# Fitting a minibinder to a Pseudonocardia metal-binding protein

How does a binder cover a surface where greasy side chains lie among histidines, acids and exposed backbone? Burying carbon is favorable, but each polar group that loses its water needs another partner. That is the problem posed by this site on a TIGR03086 family metal-binding protein from Pseudonocardia.

The target sequence: MFERRLVAVSGPQWGWPTPCEGWTVADLVGHVVTGNQMAIELLDGLRSPVPGAAAVDTASMRQLEAWFVETCRVQDEVFTATSSEASVAHPAGRITAREFAIYRSADIVVHAWDLARAIGAADTIGSELVEQVLAPYVEWVQTLDAADVFASALPNVSGESRQDELLRQLGRDSAP

The starting minibinder, 69 residues long: MTLEEFEKEIEKAIKENDVSKVKEVMKEIGNLLVILQTILEAMRKYKGSEKEKIVEKIYNIFYFEFMLP

Predicted complex (target, then binder):
Amino acid sequence: MFERRLVAVSGPQWGWPTPCEGWTVADLVGHVVTGNQMAIELLDGLRSPVPGAAAVDTASMRQLEAWFVETCRVQDEVFTATSSEASVAHPAGRITAREFAIYRSADIVVHAWDLARAIGAADTIGSELVEQVLAPYVEWVQTLDAADVFASALPNVSGESRQDELLRQLGRDSAP
Amino acid sequence: MTLEEFEKEIEKAIKENDVSKVKEVMKEIGNLLVILQTILEAMRKYKGSEKEKIVEKIYNIFYFEFMLP
């Protein structure tokens, strides 16, 4: 989903705004690559598909796309190699590797929606992903909000789809 | 802000044990992947030292400011 949208991004679109306030398309893609790299480090600190800061600082948008592909591949490998019940010392609290895989997938799915909105592409998330990935992610985020973090949620609207309901809980207004 | 300037500000925060400007400096450089890789380099540099905890604090500031949904 995300990669298909990413391939469609033209040169001028990299500077376009996204639903994430203050983020361009380039910033959004950078965020996803950063999240992938953090997950790899948390699960297997011996792997670093992204090179050091100096190389990143001078990277082109094409290099950023390549790192998205590579970090996705390596992230899948390290999750596959990690017991689903393993404890992960996530900054927001200890979770299982199974839970972490769901939350990483959800972050990527939400940002695929953000990218689709930014470039005018189709923004429908499949119902299986909505229920199996997005819904548990929203629930987890709401437990963090018990620590006064979830100020960005939007009120639900009568008659909205399940996807729109969950996206509003993450502060996304899905109206055209 | 240049990478060199950012690296100096992070090193200063570590040496002075003072994270008060870290969030602002991170916002100024703006490139999240540059920020992450700089922090990971610092984590490796200060592993096992008395500065390890301040570097971990910088990592947590980065996560909660920029990576949390």

Every structure and binding outcome here is computed, not measured. Each step alters the best design so far, the incumbent, and is kept only if predicted binding improves.

## Helix 3 and its neighbor, helix 1

The binder's Gln37, on helix 3, hydrogen-bonds to the backbone of target Val50 and Pro51 and rests against Val50 and Ala53. Its tail residue Leu68 grazes target Leu144 and Val149. If we make Q37P and L68V, does binding suffer?

Yes, predicted binding suffers greatly. No reliable bound structure emerges, so there are no new contacts to read. Proline cannot replace glutamine's hydrogen bonds and tends to disrupt helices, making it the likelier cause, though L68V may contribute.

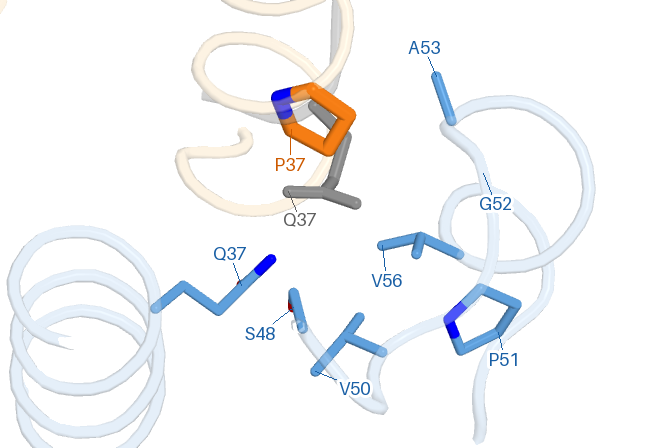
Q37P near target Val50, Pro51 and Ala53, with the old side chain gray, the new one orange and target residues blue. These views use one predicted model apiece and draw its polar contacts as dashes; some don't hold up in repeat predictions, and the text doesn't count them.

Also on helix 3, binder Val34 lies against target Val56 and Asp57. Pair V34I with Q37N, which shortens that backbone-binding glutamine. Does the variant gain or lose affinity?

It loses predicted affinity. Ile34 keeps the same partners. Asn37 bonds to the target's own Gln37 and the Pro51 backbone and touches Gly52 and Ala53, but lets go of Val50. Reach may matter here, although the added bulk at position 34 could also cost something.

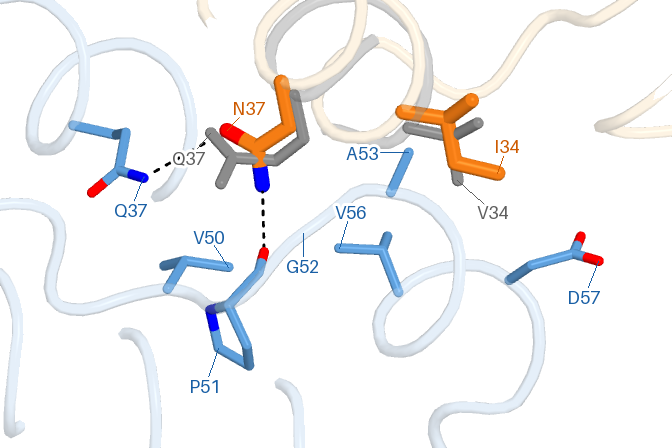
Q37N and V34I with target Gln37, Val50, Pro51, Val56 and Asp57.

On helix 1, binder Leu3 covers target Ala53, Ala54 and Asp57. Does L3H leave binding better or worse?

Worse, by prediction. His3 hydrogen-bonds to Asp57 and still meets Ala54, but leaves Ala53. The new bond, which competes with water, probably fails to repay the lost nonpolar packing.

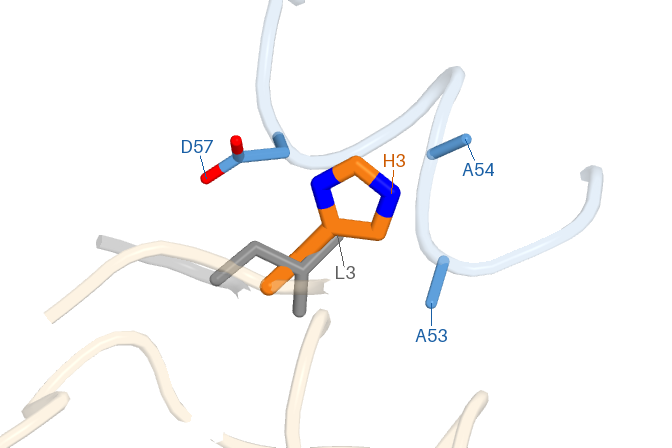
L3H beside target Ala53, Ala54 and Asp57.

Back on helix 3, binder Leu32 touches target His31 and Thr34. Its neighbor Leu33 nestles among target Val33, Thr34, Val50, Val56 and Trp67, with a backbone hydrogen bond to Thr34. Will L32F and L33A let the binder engage more strongly?

No, far less strongly in the prediction, which yields no dependable complex. Alanine would presumably leave that hydrophobic pocket unfilled, while phenylalanine might crowd its surroundings. We cannot separate the two effects.

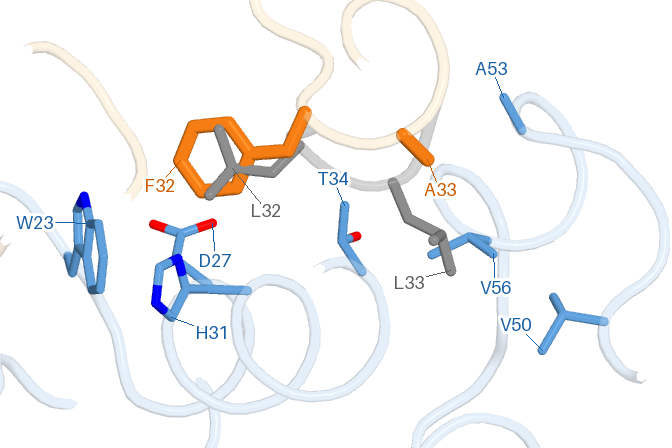
L32F and L33A with target Trp23, His31, Thr34, Val50 and Val56.

## The two ends of the binder

Binder Phe64, on helix 4, leans on target Pro91 and Ala92, and the binder's terminal Pro69 touches target Val141. After F64Y and P69R, does it bind more or less avidly?

More avidly, the prediction suggests, and both substitutions enter the incumbent. Tyr64 now meets target Ala92 and Ala146. Arg69 lies along target Trp23 and hydrogen-bonds to the backbone of Glu21. Arginine suits an aromatic face beside a backbone carbonyl, though either substitution could supply the gain. It comes despite binder Tyr63 losing its hydrogen bond to target His90.

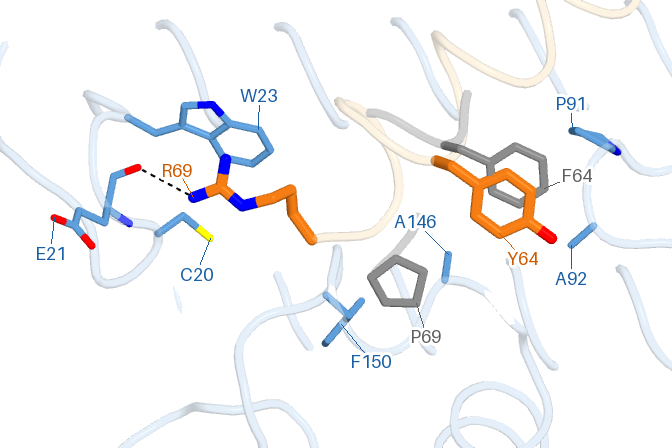
F64Y and P69R with target Glu21, Trp23, Pro91, Ala92 and Ala146.

Return to binder Leu3, still covering target Ala53, Ala54 and Asp57. Could L3N give a tighter hold?

No, the modelled hold is much looser. Asn3 only skims those residues. Binder Gln37 also loses its packing against target Val50, and binder Glu41 its bond to the Ala53 backbone, while helix 4 picks up contacts at target Pro91 and Ala92. Taken with histidine, this suggests that the patch prefers leucine's hydrocarbon to a polar group.

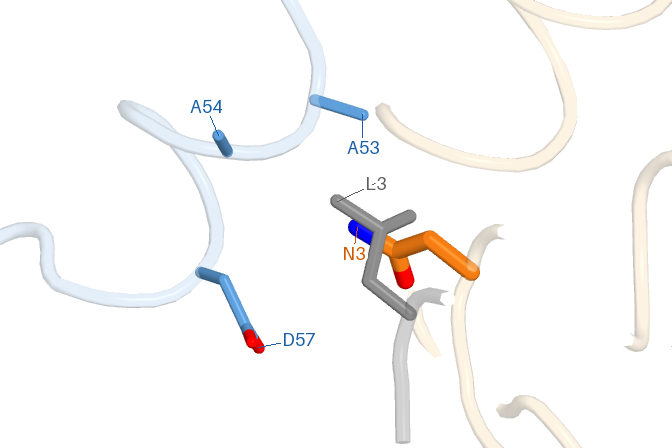
L3N beside target Ala53, Ala54 and Asp57.

A turn along helix 1, binder Glu7 just brushes target Ala53. If E7K reverses its charge, does binding suffer?

No, predicted binding holds about steady, and the incumbent stays. Lys7 makes the same glancing contact, so its charge probably faces mostly solvent.

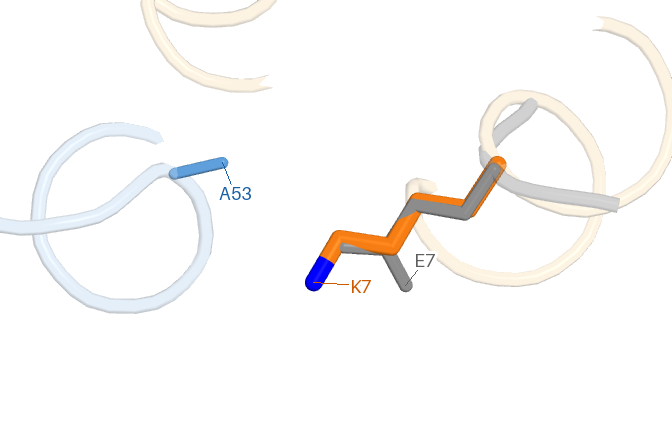
E7K near target Ala53.

Now make that same peripheral glutamate hydrophobic, with E7L. Is affinity gained or lost?

Neither; computed affinity is roughly conserved, and Glu7 remains. Leu7 finds no lasting contact with the target, so apparently it has nothing there to bury itself against.

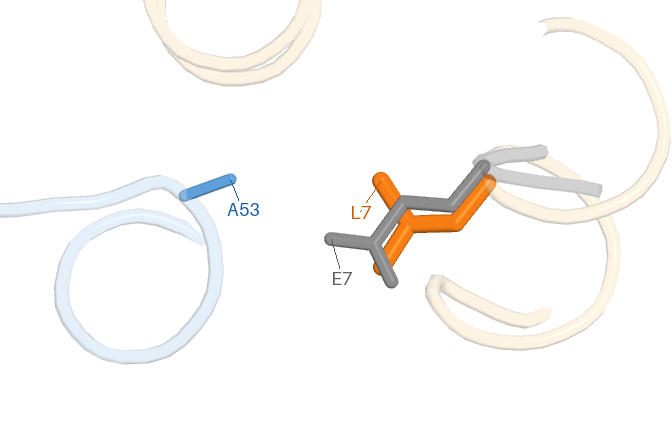
E7L near target Ala53.

## Around helix 4 and the tail

In the incumbent, Phe62 on helix 4 presses on target Thr34, and the tail's Leu68 now sits against target Leu144 and Phe150. Do F62Y and L68E leave binding better or worse?

Far worse, as computed. Tyr62 scarcely reaches Thr34. Glu68 hydrogen-bonds to target Tyr137 and touches Val149 and Phe150, but comes close to Asp107. Like charges in greasy surroundings are a plausible penalty. So are the weakened contact at position 62 and the loss of binder Leu33's backbone bond to target Thr34.

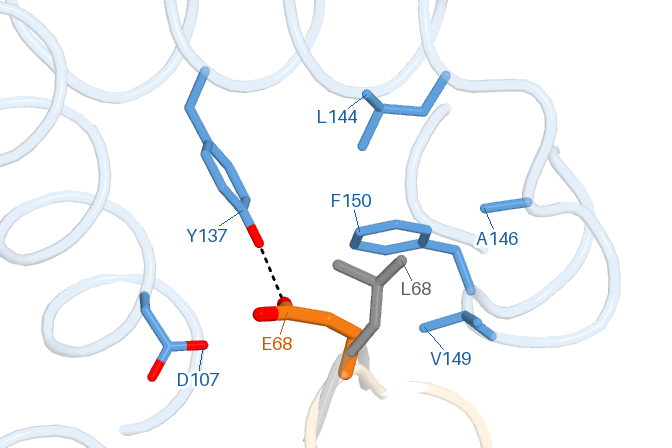
L68E among target Asp107, Tyr137, Leu144, Val149 and Phe150.

Binder Met67, at the end of helix 4, spans target His31, Thr34 and Met38. Will M67Y, together with L68A at the Leu144 and Phe150 patch of the target, strengthen engagement?

No, predicted engagement weakens. Tyr67 keeps methionine's partners, adds target Gly35, and hydrogen-bonds to Arg104 and, through its backbone, His31. But Ala68 merely grazes target Val149, and binder Tyr64 trades packing at target Ala146 for a bond to the Pro91 backbone. The lost packing may outweigh the new bonds, though tyrosine's own effect is unknown.

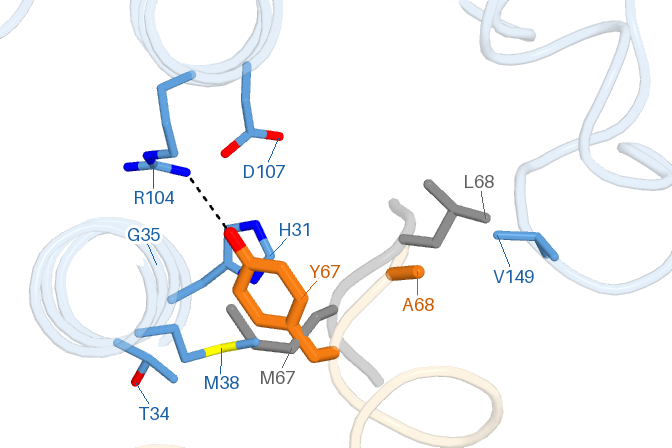
M67Y and L68A with target His31, Thr34, Met38, Arg104 and Val149.

Binder Leu3 covers the target's Ala53, Ala54 and Asp57, while binder Arg69 holds target Glu21 and Trp23. After L3F and R69L, is binding more or less avid?

Much less avid, the prediction indicates. Phe3 retains leucine's partners, but Leu69 loses the Glu21 bond and only brushes Trp23 and nearby target residues. Binder Tyr64 also leaves target Ala146. Losing arginine looks the likelier cause, although keeping the same neighbors does not prove that phenylalanine fits.

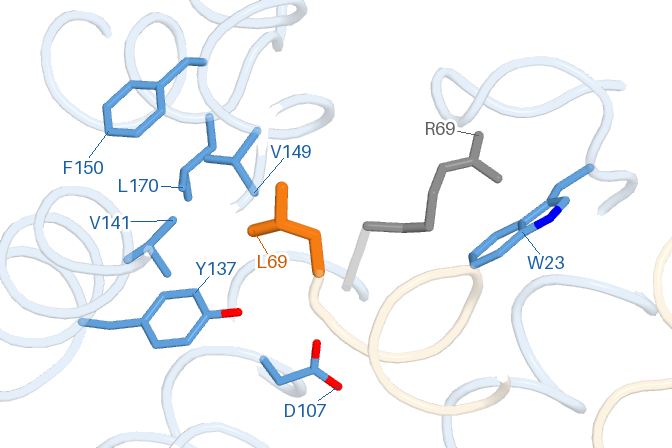
R69L with target Trp23, Asp107, Val149 and Phe150.

## Across the face of helices 3 and 4

Binder Leu40, on helix 3, rests on target Glu41. Could L40I, which only moves a methyl branch, tighten the hold?

Yes, the modelled hold is tighter, and Ile40 joins the incumbent. It still touches target Glu41, so its own contacts do not explain the gain. Nearby, target Gln37 now meets binder Leu33 and hydrogen-bonds with binder Gln37, while Leu33 leaves target Val33. Perhaps the new shape seats the helix differently.

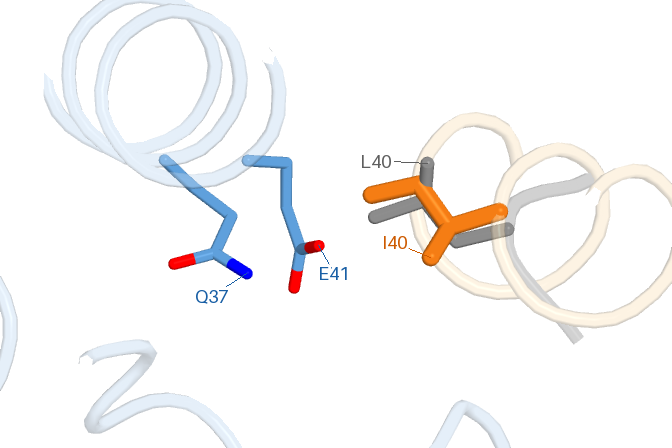
L40I beside target Gln37 and Glu41.

Binder Tyr64 now lies across target Ala92, Leu144, Asp145 and Ala146, and binder Leu68 meets target Leu144 and Val149. If we make Y64H and L68F, does binding suffer?

Yes, predicted binding falls sharply. His64 bonds to the backbone of target Pro91 but keeps only Ala92 from its old partners, and Phe68 settles on Ala92 and Leu144. Binder Tyr63 also loses target Ala92 and Trp140. Shrinking one side chain while enlarging the other may upset packing that they share.

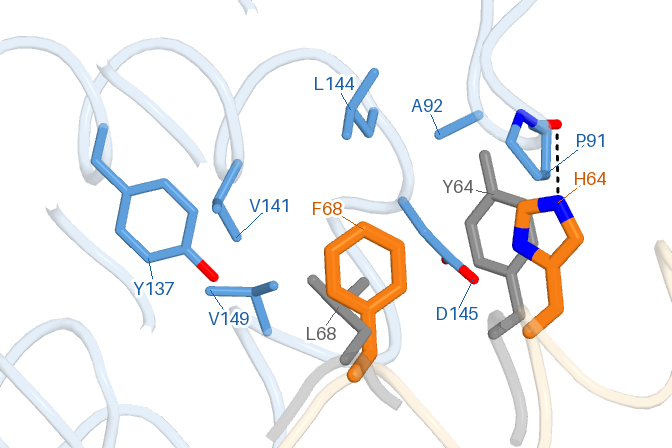
Y64H and L68F with target Pro91, Ala92, Leu144, Asp145 and Val149.

Binder Leu32 still sits against target His31 and Thr34, while Phe66, on the binder's helix 4, hardly reaches target Trp23 and His31. Does the variant with L32H and F66V gain or lose affinity?

It gains predicted affinity and becomes the incumbent. His32 keeps leucine's partners, adds Trp23 and hydrogen-bonds to His31, whereas Val66 remains marginal. The backbone of binder Met67 also bonds to His31, though binder Leu68 leaves target Leu144. Histidine plausibly helps by adding a polar bond without giving up its packing, but F66V may share the credit.

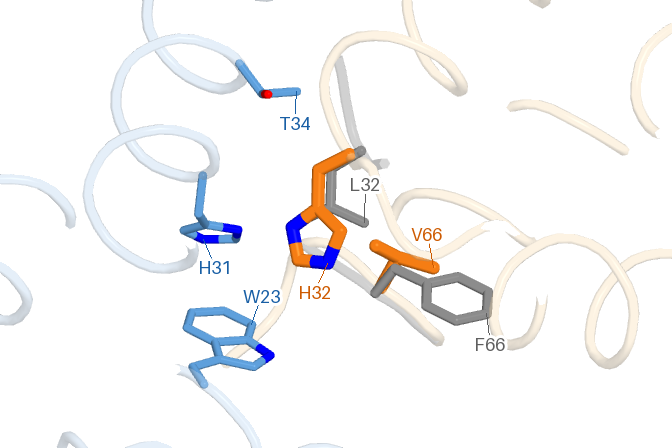
L32H and F66V with target Trp23, His31 and Thr34.

On helix 4, binder Tyr63 fits among target Met38, His90, Pro91, Ala92 and Trp140, and binder Met67 lies against target His31 and Thr34. Do Y63I and M67N leave binding better or worse?

Far worse, by prediction. Ile63 reaches only Met38 and Pro91. Asn67 keeps the backbone bond to His31 and adds a side-chain bond, but gives up methionine's packing. Both substitutions shed nonpolar contact, which probably explains the drop.

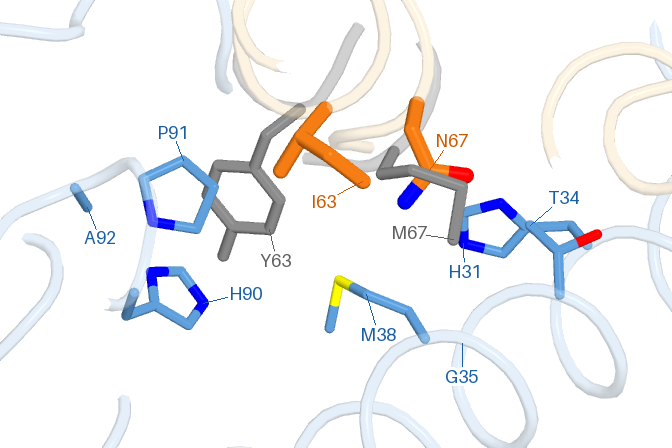
Y63I and M67N with target His31, Thr34, Met38, His90 and Pro91.

Binder Leu33 occupies its pocket by target Val33, Val50, Val56 and Trp67. A turn along helix 3, Leu36 covers target Thr34, Gln37 and Met38. Will L33H and L36Y let the binder engage more strongly?

No, modelled engagement is far weaker. His33 hydrogen-bonds to target Gln37 and keeps Val56 and Trp67, but no longer packs against Val33, Thr34 or Val50. Tyr36 keeps leucine's partners, while binder Gln37 loses its bond to the Val50 backbone. A polar ring probably suits this pocket poorly, and tyrosine's bulk may add strain.

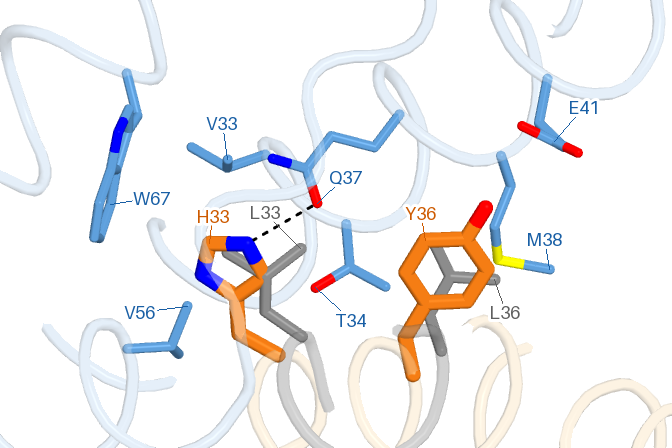
L33H and L36Y with target Val33, Thr34, Gln37, Met38, Val56 and Trp67.

## The whole interface

The best design carries L32H, L40I, F64Y, F66V and P69R. It is predicted to bind far better than the starting minibinder, with a confidently modelled interface.

Its sequence: MTLEEFEKEIEKAIKENDVSKVKEVMKEIGNHLVILQTIIEAMRKYKGSEKEKIVEKIYNIFYYEVMLR

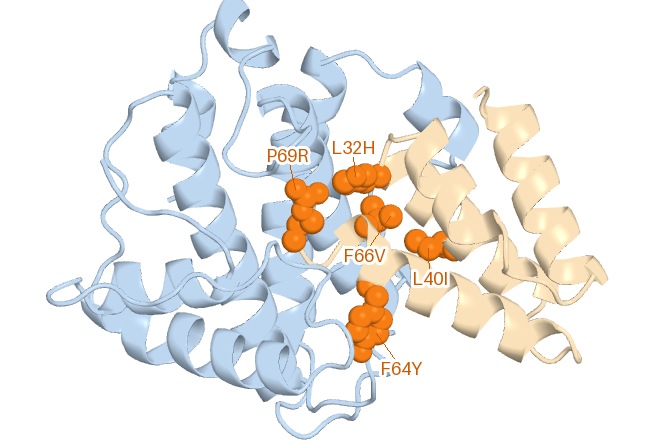
The final complex, with the target pale blue, the binder pale orange and the substituted side chains as orange spheres.

So what does this target want? On binder helix 3, the predictions favor leucines at 33 and 36, isoleucine at 40, and a glutamine at 37 long enough to reach the backbone of target Val50 and Pro51. They favor histidine at 32, facing target His31, at least alongside valine at 66.

Elsewhere on the binder, they favor leucine at 3, broad aromatic rings at 62, 63 and 64, nonpolar methionine and leucine at 67 and 68, and arginine at 69 for target Glu21 and Trp23. Position 7 tolerates either charge or none. Apart from positions 3, 7 and 40, these preferences rest on paired substitutions.

The predictions argue against proline within helix 3, polar residues at 3, a small or polar residue at 33, and an acid at 68 near target Asp107. Throughout, they tend to favor a new hydrogen bond when the surrounding packing largely survives, and to disfavor one gained at its expense.